# Design review: a minibinder against a Burkholderia FkbM family methyltransferase

The binder covered a largely hydrophobic stretch of β-sheet on an FkbM family methyltransferase from Burkholderia. Helical residues flanked it on one side and a C-terminal loop on the other, with charged side chains around the rim.

Target sequence, possibly one domain of the protein: MHVDIQGGEAALIESCLSLLNEKVAYVLIGTHSKHIEGRLYDILAPAGWLIEMERPAFYQVKNWIPELIVDGVQAWRNPRFVPPGSIQ

Starting binder, 91 residues: MILLVPPEINKDGTLDITFILIADSGEVEEVTVTVKNEEEARRLARENLRRMFRNLGITSVSDEEIEFAADKIAQMAKYKIDQYAAEAALN

Predicted complex (target, then binder):
């Protein structure tokens, strides 16, 4: 059941958030749905992480069925580690 | 999912850089390499990330994602080297 695993990125980040805060400088996540994109903001932004790059997932409706055309990507920076001058 | 860990300076002035890759399957690969400078950090980041994606069977990663990650590792490496040199100059 490959599809169910693809929805787990937000849950994984949420479950590991304290470890990520403590030890990780950047997280780059492939996003396959708008729901996942939104969940990442709900989890990471309140934890102080800063979005540094995003390509939104792009969908088209074909024959009344939504179809993912372009995968999304989010890159988040943990400012606890990365120097202040690297923000753009 | 790519996780980039802050580089760690060693006693001899080299850096340990660590890459963690988590596939959609839940499989995890972690690689640590030792580098001397920013250029080597960038080169080895590209090389290791591409190898790690191949090892996990991930074909959807773009060159742009790898270059972004390599650039960020190199920037962090440069910051650590400059910090180490500045601390040495105070003594």
């Amino acid at each position: 059941m490959h599809v169910d695993i693809q929805g787990g990125e937000a849950a994984l980040i949420e479950s590991c958030l304290s470890l990520l805060n403590e030890k990780v400088a950047y997280v780059l996540i492939g996003t396959h749905s708008k729901h996942i994109e939104g969940r990442l903001y709900d989890i990471l932004a309140p934890a102080g992480w800063l979005i540094e790059m995003e390509r939104p997932a792009f969908y088209q409706v074909k024959n009344w069925i939504p179809e993912l055309i372009v995968d999304g990507v989010q890159a988040w920076r943990n400012p606890r580690f990365v120097p202040p001058g690297s923000i753009q | 999912m790519i996780l980039l860990v802050p580089p760690e300076i060693n006693k001899d002035g080299t850096l340990d850089i660590t890459f963690i890759l988590i596939a959609d399957s839940g499989e995890v690969e972690e690689v640590t390499v030792t580098v001397k400078n920013e250029e080597e950090a960038r080169r080895l980041a590209r090389e290791n990330l591409r190898r790690m994606f191949r090892n996990l069977g991930i074909t959807s990663v773009s060159d742009e994602e790898i270059e972004f990650a390599a650039d960020k590792i190199a920037q962090m490496a440069k910051y650590k080297i400059d910090q180490y040199a500045a601390e040495a100059a105070l003594n």

Every structure and outcome here was computed by structure prediction, and no binding was measured.

In the starting model, the binder's first strand made backbone hydrogen bonds with target A25, Y26 and L28, while its second helix lay across target Y26, L28, E52 and M53. Each variant was made from the current lead, the best design up to that point, and compared with it.

## The binder's N-terminus and second helix

M1K put a lysine in place of the binder's first residue, a methionine that nestled among target E9, L12, I13, V27 and I29. The variant was a far poorer predicted binder. The model could not place it reliably, so no new contacts could be read. Burying a charge among mostly aliphatic side chains probably cost more than the nearby E9 could repay.

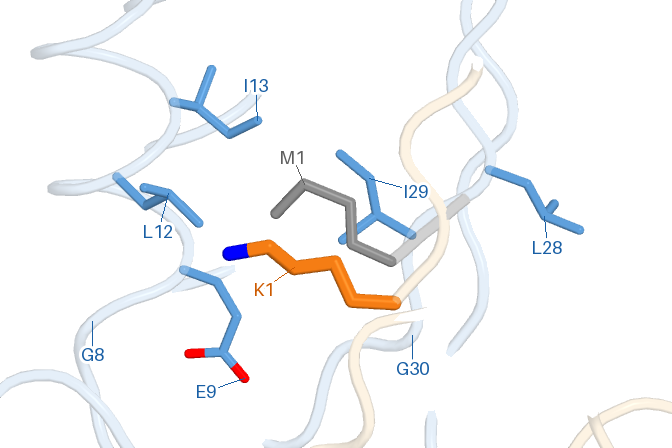
M1K, with the old side chain in gray, the new one in orange, and target residues including E9, L12, I13 and I29 in blue. The close-ups each come from a single predicted structure, whose polar contacts are dashed; the text counts only contacts that most of the models share.

On the binder's second helix, F68L replaced a ring that rested against target L28, M53 and A75. This variant ranked lower. Leucine still touched L28 and M53 but no longer reached A75, which suggests that the smaller side chain left this hydrophobic patch underfilled.

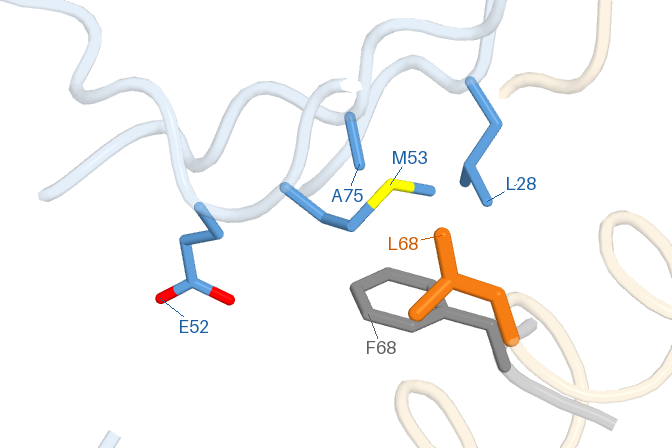
F68L beside target L28, E52, M53 and A75.

E65D shortened an acidic side chain on the same helix, one that had touched target V73. The result was a poorer predicted binder. Aspartate formed a salt bridge with target R55 but gave up V73. Since the charge was unchanged, glutamate's extra methylene may have supplied reach and packing that the ion pair could not replace.

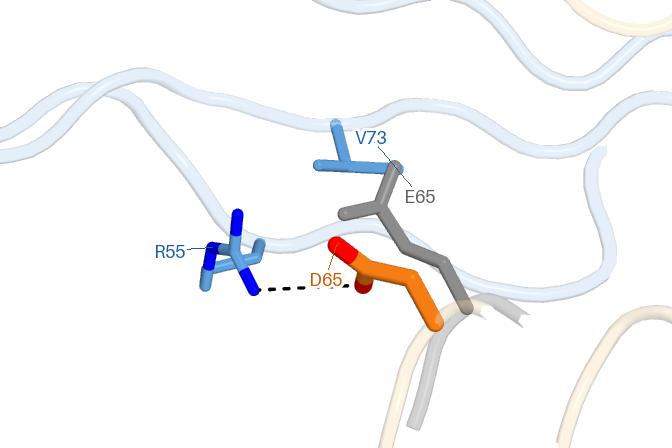
E65D with target R55 and V73.

M1F placed an aromatic ring where the binder's methionine met target E9, L12, I13, V27 and I29. It ranked far below the current lead, still the starting design. Phenylalanine kept those neighbours except V27, and binder M76 lost touch with target A25. Taken with M1K, this suggests that the pocket needed a side chain that was flexible as well as nonpolar.

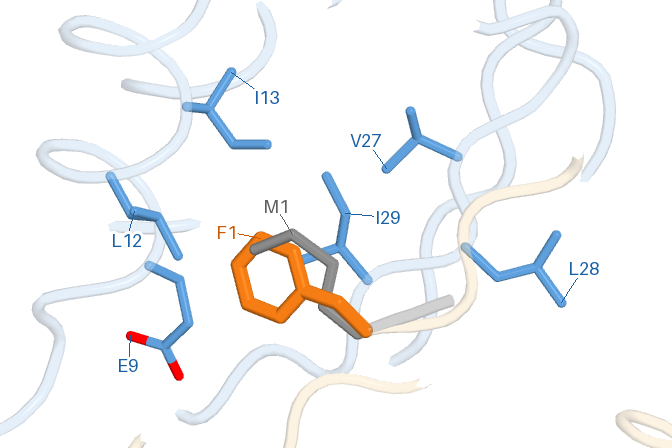
M1F among target E9, L12, I13, V27 and I29.

## The interface rim and the first strand

Q75D introduced an acid on the binder's second helix, where glutamine had no lasting contact with the target. The ranking hardly moved. Aspartate found no steady partner either, which probably explains the indifference, although binder F68 gained a contact with target E52.

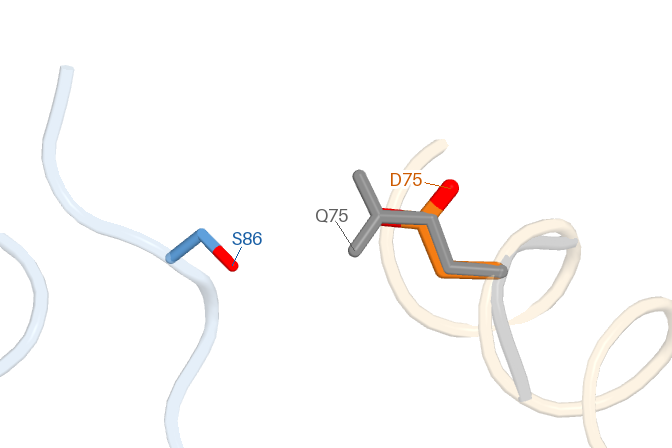
Q75D near target S86.

S60N altered a binder loop residue that only grazed target D71. Predicted binding stayed about the same. Asparagine made no consistent contact, so the serine's light touch had apparently contributed little.

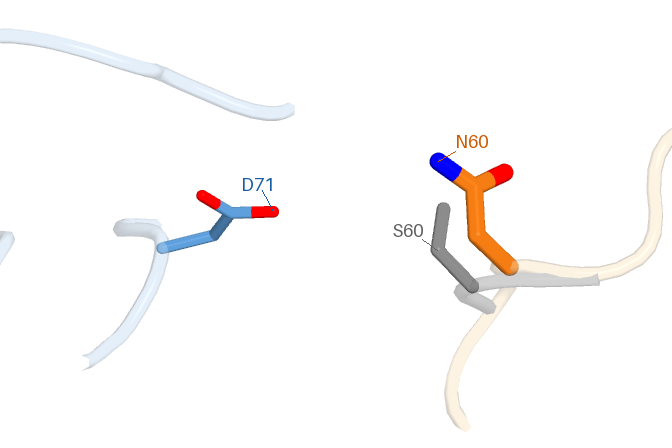
S60N near target D71.

In the binder's first strand, L3Y enlarged a leucine that sat against target L20 and V27. The variant ranked far lower. Its placement on the target was too uncertain to interpret. A plausible reason is that a bulky ring with a polar hydroxyl did not fit this aliphatic site and disturbed the strand pairing beside it.

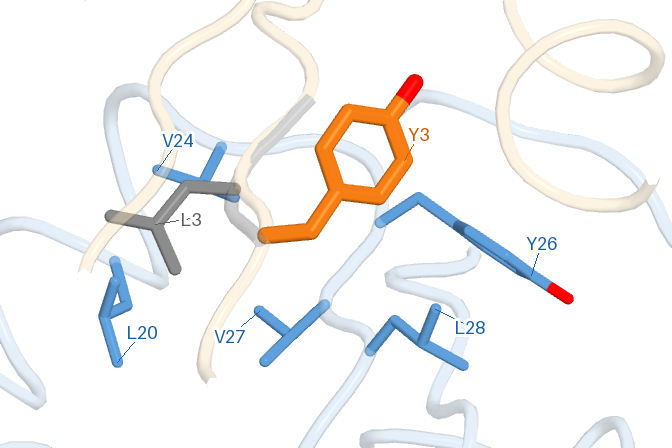
L3Y with target L20, V24, Y26, V27 and L28.

R54K exchanged one basic residue for another on the binder's first helix, at a position with no stable target contact. It was neither a better nor a poorer predicted binder. Lysine also stayed clear of the target, and a conservative edit away from the interface presumably had little to act on.

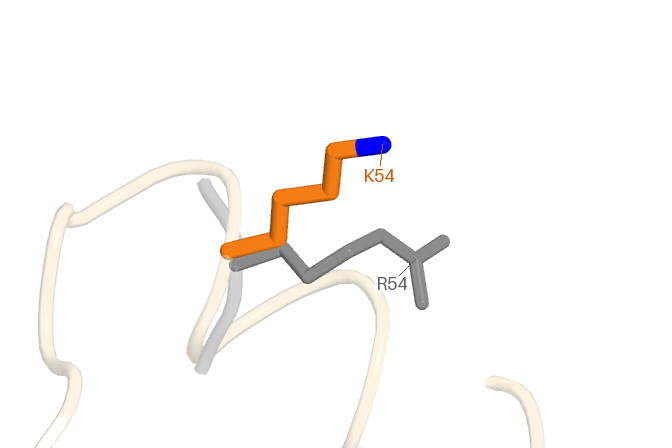
R54K, with no target residue close enough to be drawn.

## The second helix across the target's sheet

K72R changed a binder lysine that leaned on target Y26 and formed a salt bridge with target E52. This made a better predicted binder, and the variant became the current lead. Arginine kept the salt bridge and now lay against E52 rather than Y26.

Contacts also shifted elsewhere. Binder L3, P6 and L49 picked up target V24, K23 and L28, respectively, while binder M1, I2 and E65 lost their packing against target V27, L28 and V73. Arginine's longer reach and broad guanidinium group may have engaged E52 more comfortably, though the gain could also reflect this wider resettling.

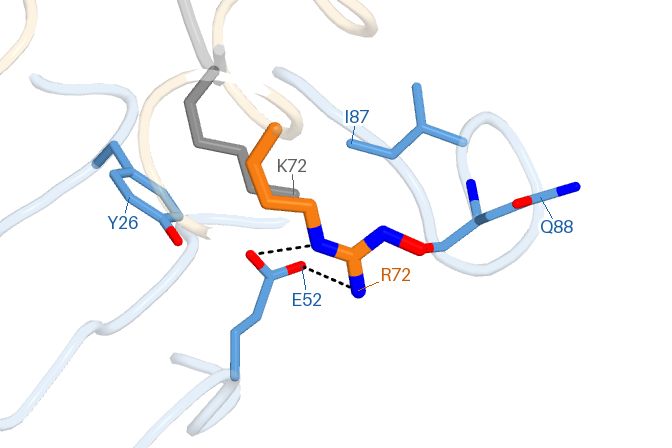
K72R with target Y26, E52, I87 and Q88.

With K72R carried forward, A69W put a large ring in place of a binder alanine that touched target L28. The variant ranked about level with the current lead and was not kept. Tryptophan reached target M53 and V73 as well as L28. However, binder L49 and I58 came away from target L28 and G30, and binder S60 lost a hydrogen bond to the backbone of target D71. The added bulk seems to have traded one set of contacts for another.

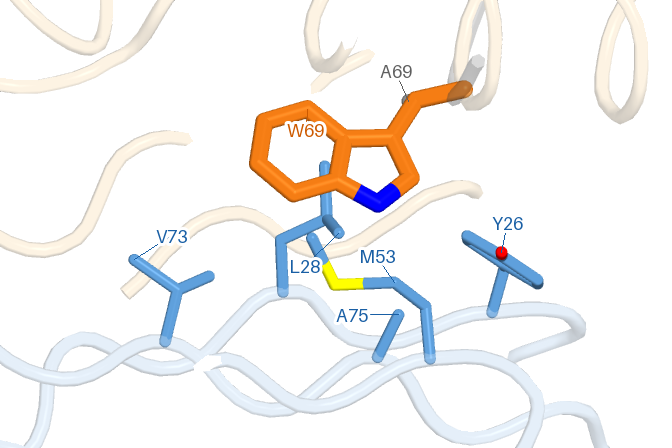
A69W among target Y26, L28, M53, V73 and A75.

E65Y replaced a binder glutamate that, in the current lead, lay against target M53 and R55 and formed a salt bridge with the latter. A far poorer predicted binder resulted. Tyrosine retained only M53. Binder S60 also lost its hydrogen bond to R55, and binder L49 and V61 lost contact with target L28 and V73. Swapping the acid for a ring probably broke up the arrangement around R55. Since aspartate had also ranked lower despite pairing with R55, the position appeared to favor glutamate's length together with its charge.

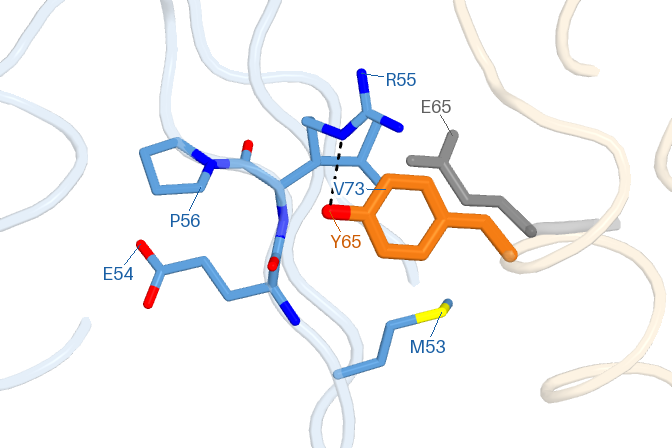
E65Y with target M53, R55 and V73.

## The paired strand and the neighbouring loop

P7L replaced a proline in the binder's first strand that had no persistent contact with the target. The variant ranked higher and became the current lead, now carrying K72R and P7L. Leucine settled against target A25 and F81. At the strand's other end, binder M1 left target L12 and I13 and made a backbone hydrogen bond with target G30. Binder I2 gave up its backbone bond to target L28 and met target I5 and E9.

Relative to the starting model, the strand had slid by one residue. Binder L3 now paired with target L28, binder L4 occupied the site at target L20 and V27, and binder V5 paired with target A25 and Y26. Proline restricts the backbone and lacks an amide hydrogen, so its removal may have allowed this register. That effect could not be separated from the value of leucine's own hydrophobic contacts.

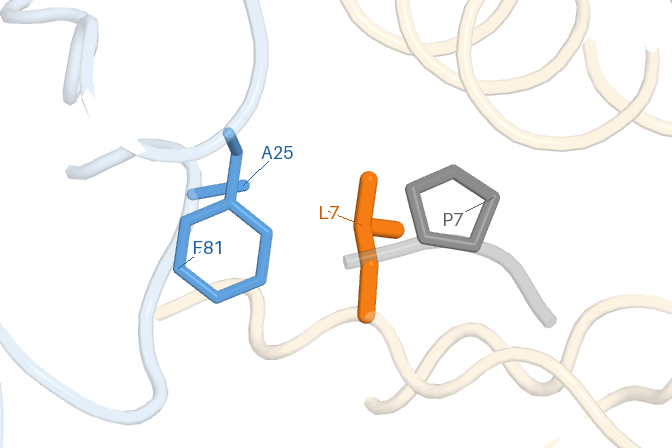
P7L beside target A25 and F81.

D24N neutralized a binder loop aspartate that paired through its backbone with target I5, touched Q6, hydrogen-bonded to H32 and sat near the like charge of E9. There was no appreciable change in rank. Asparagine kept I5 and Q6 but lost the bond to H32, while the backbone of binder M1 gained a hydrogen bond to target E9. Relief of the repulsion may have roughly offset the lost bond.

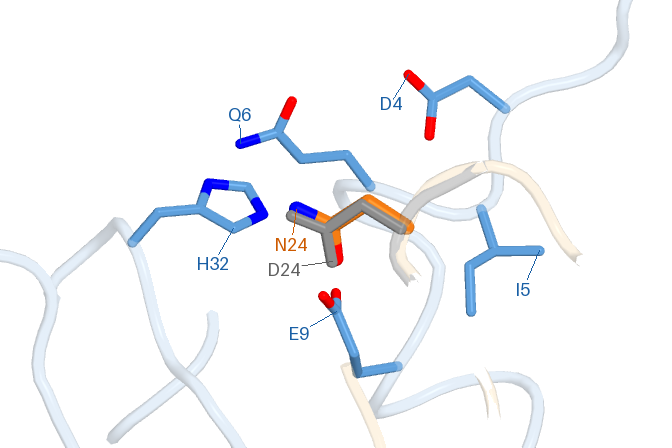
D24N with target I5, Q6, E9 and H32.

M1K was then applied to the current lead, in which the binder's methionine rested on target L28 and G30 and paired with the G30 backbone. The variant was about as good a predicted binder as the current lead, and was not kept. Lysine preserved the G30 contacts, formed a salt bridge with target D71 and bonded through its backbone to target E9. Binder D24 lost its bond to target H32, and binder E65 lost contact with target V73.

The same edit had been very damaging in the starting design. The likely difference was that position 1 had since moved out of the hydrophobic pocket to a place where a charge could find a partner.

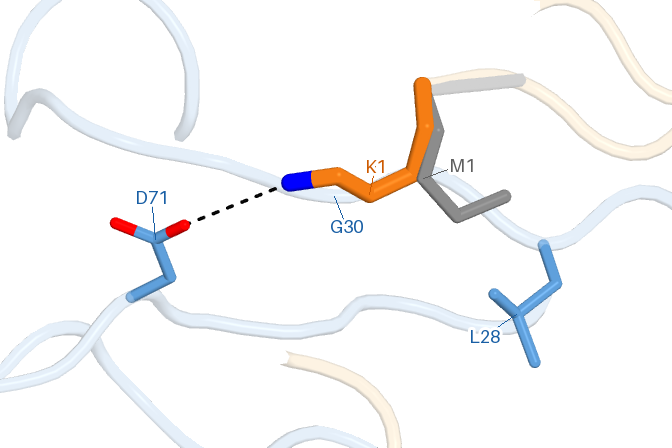
M1K with target L28, G30 and D71.

D24K reversed the charge of the binder aspartate that contacted target I5, Q6 and H32 and lay close to E9. The ranking was essentially unchanged. Lysine only brushed I5 and formed no salt bridge with E9. The backbone of binder M1 gained a hydrogen bond to E9, and binder E65 came away from target V73. Together with D24N, this suggests that the loop's contacts added little overall.

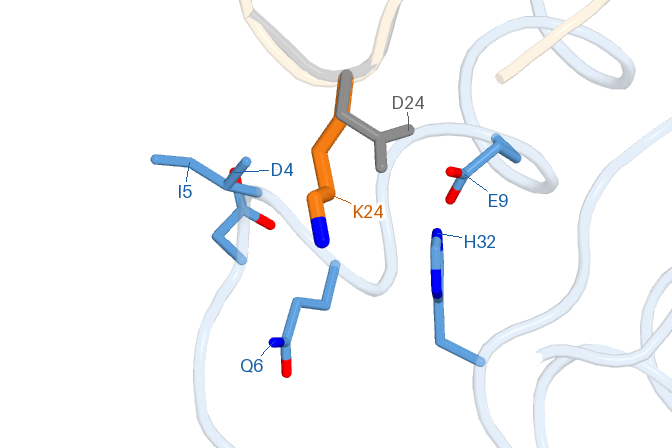
D24K with target I5, Q6, E9 and H32.

P6E put an acid in place of a proline on the binder's first strand that lightly touched target K23, V24 and A25. Predicted binding was comparable, and the current lead stood. Glutamate lay against V24 without forming a salt bridge to K23, while binder L7 and I73 lost contact with target F81 and Y26. These changes may have cancelled out, and removing a proline was evidently no guarantee of a gain.

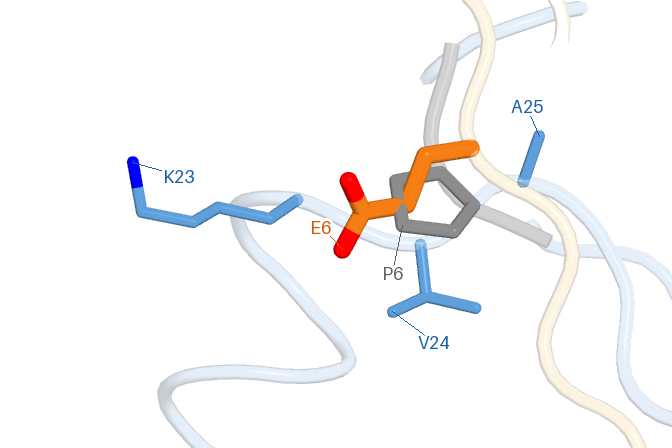
P6E beside target K23, V24 and A25.

## The whole interface

The best design carried K72R and P7L, and it was a far better predicted binder than the starting design, with a confidently modelled interface.

Its sequence: MILLVPLEINKDGTLDITFILIADSGEVEEVTVTVKNEEEARRLARENLRRMFRNLGITSVSDEEIEFAADRIAQMAKYKIDQYAAEAALN

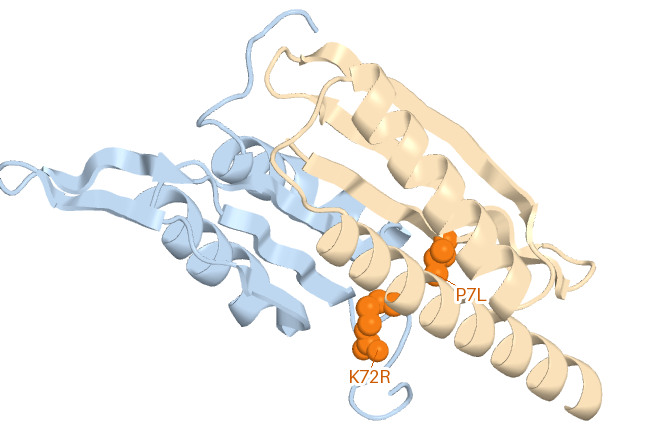
The whole final complex, with the target in pale blue, the binder in pale orange and the side chains changed by P7L and K72R as orange spheres.

The predictions favored a binder strand paired with the target backbone at A25, Y26, L28 and G30, and lined with aliphatic side chains. In the best design, binder I2 met target I5 and L12, L3 met target L28, L4 met target L20 and V27, and L7 met target A25 and F81. Leucine was preferred to proline at binder position 7.

On the binder's second helix, they favored arginine at 72 against target E52, glutamate at 65 against target R55 and M53, and phenylalanine over leucine at 68, beside target M53. Binder A69, I73, M76 and Y79 covered target Y26, V82 and P83, though of these only position 69 was varied, and extra bulk there brought no gain. The edits tried at binder positions 6, 24, 54, 60 and 75 made little difference.

The predictions disfavored a charge or a rigid ring in the pocket at target L12 and I13, tyrosine against target L20 and V27, and a shorter or aromatic residue at binder position 65. These preferences are best read as belonging to sites on the target. A single edit shifted the modelled strand, so each side chain should be chosen for the surface it faces in the current lead.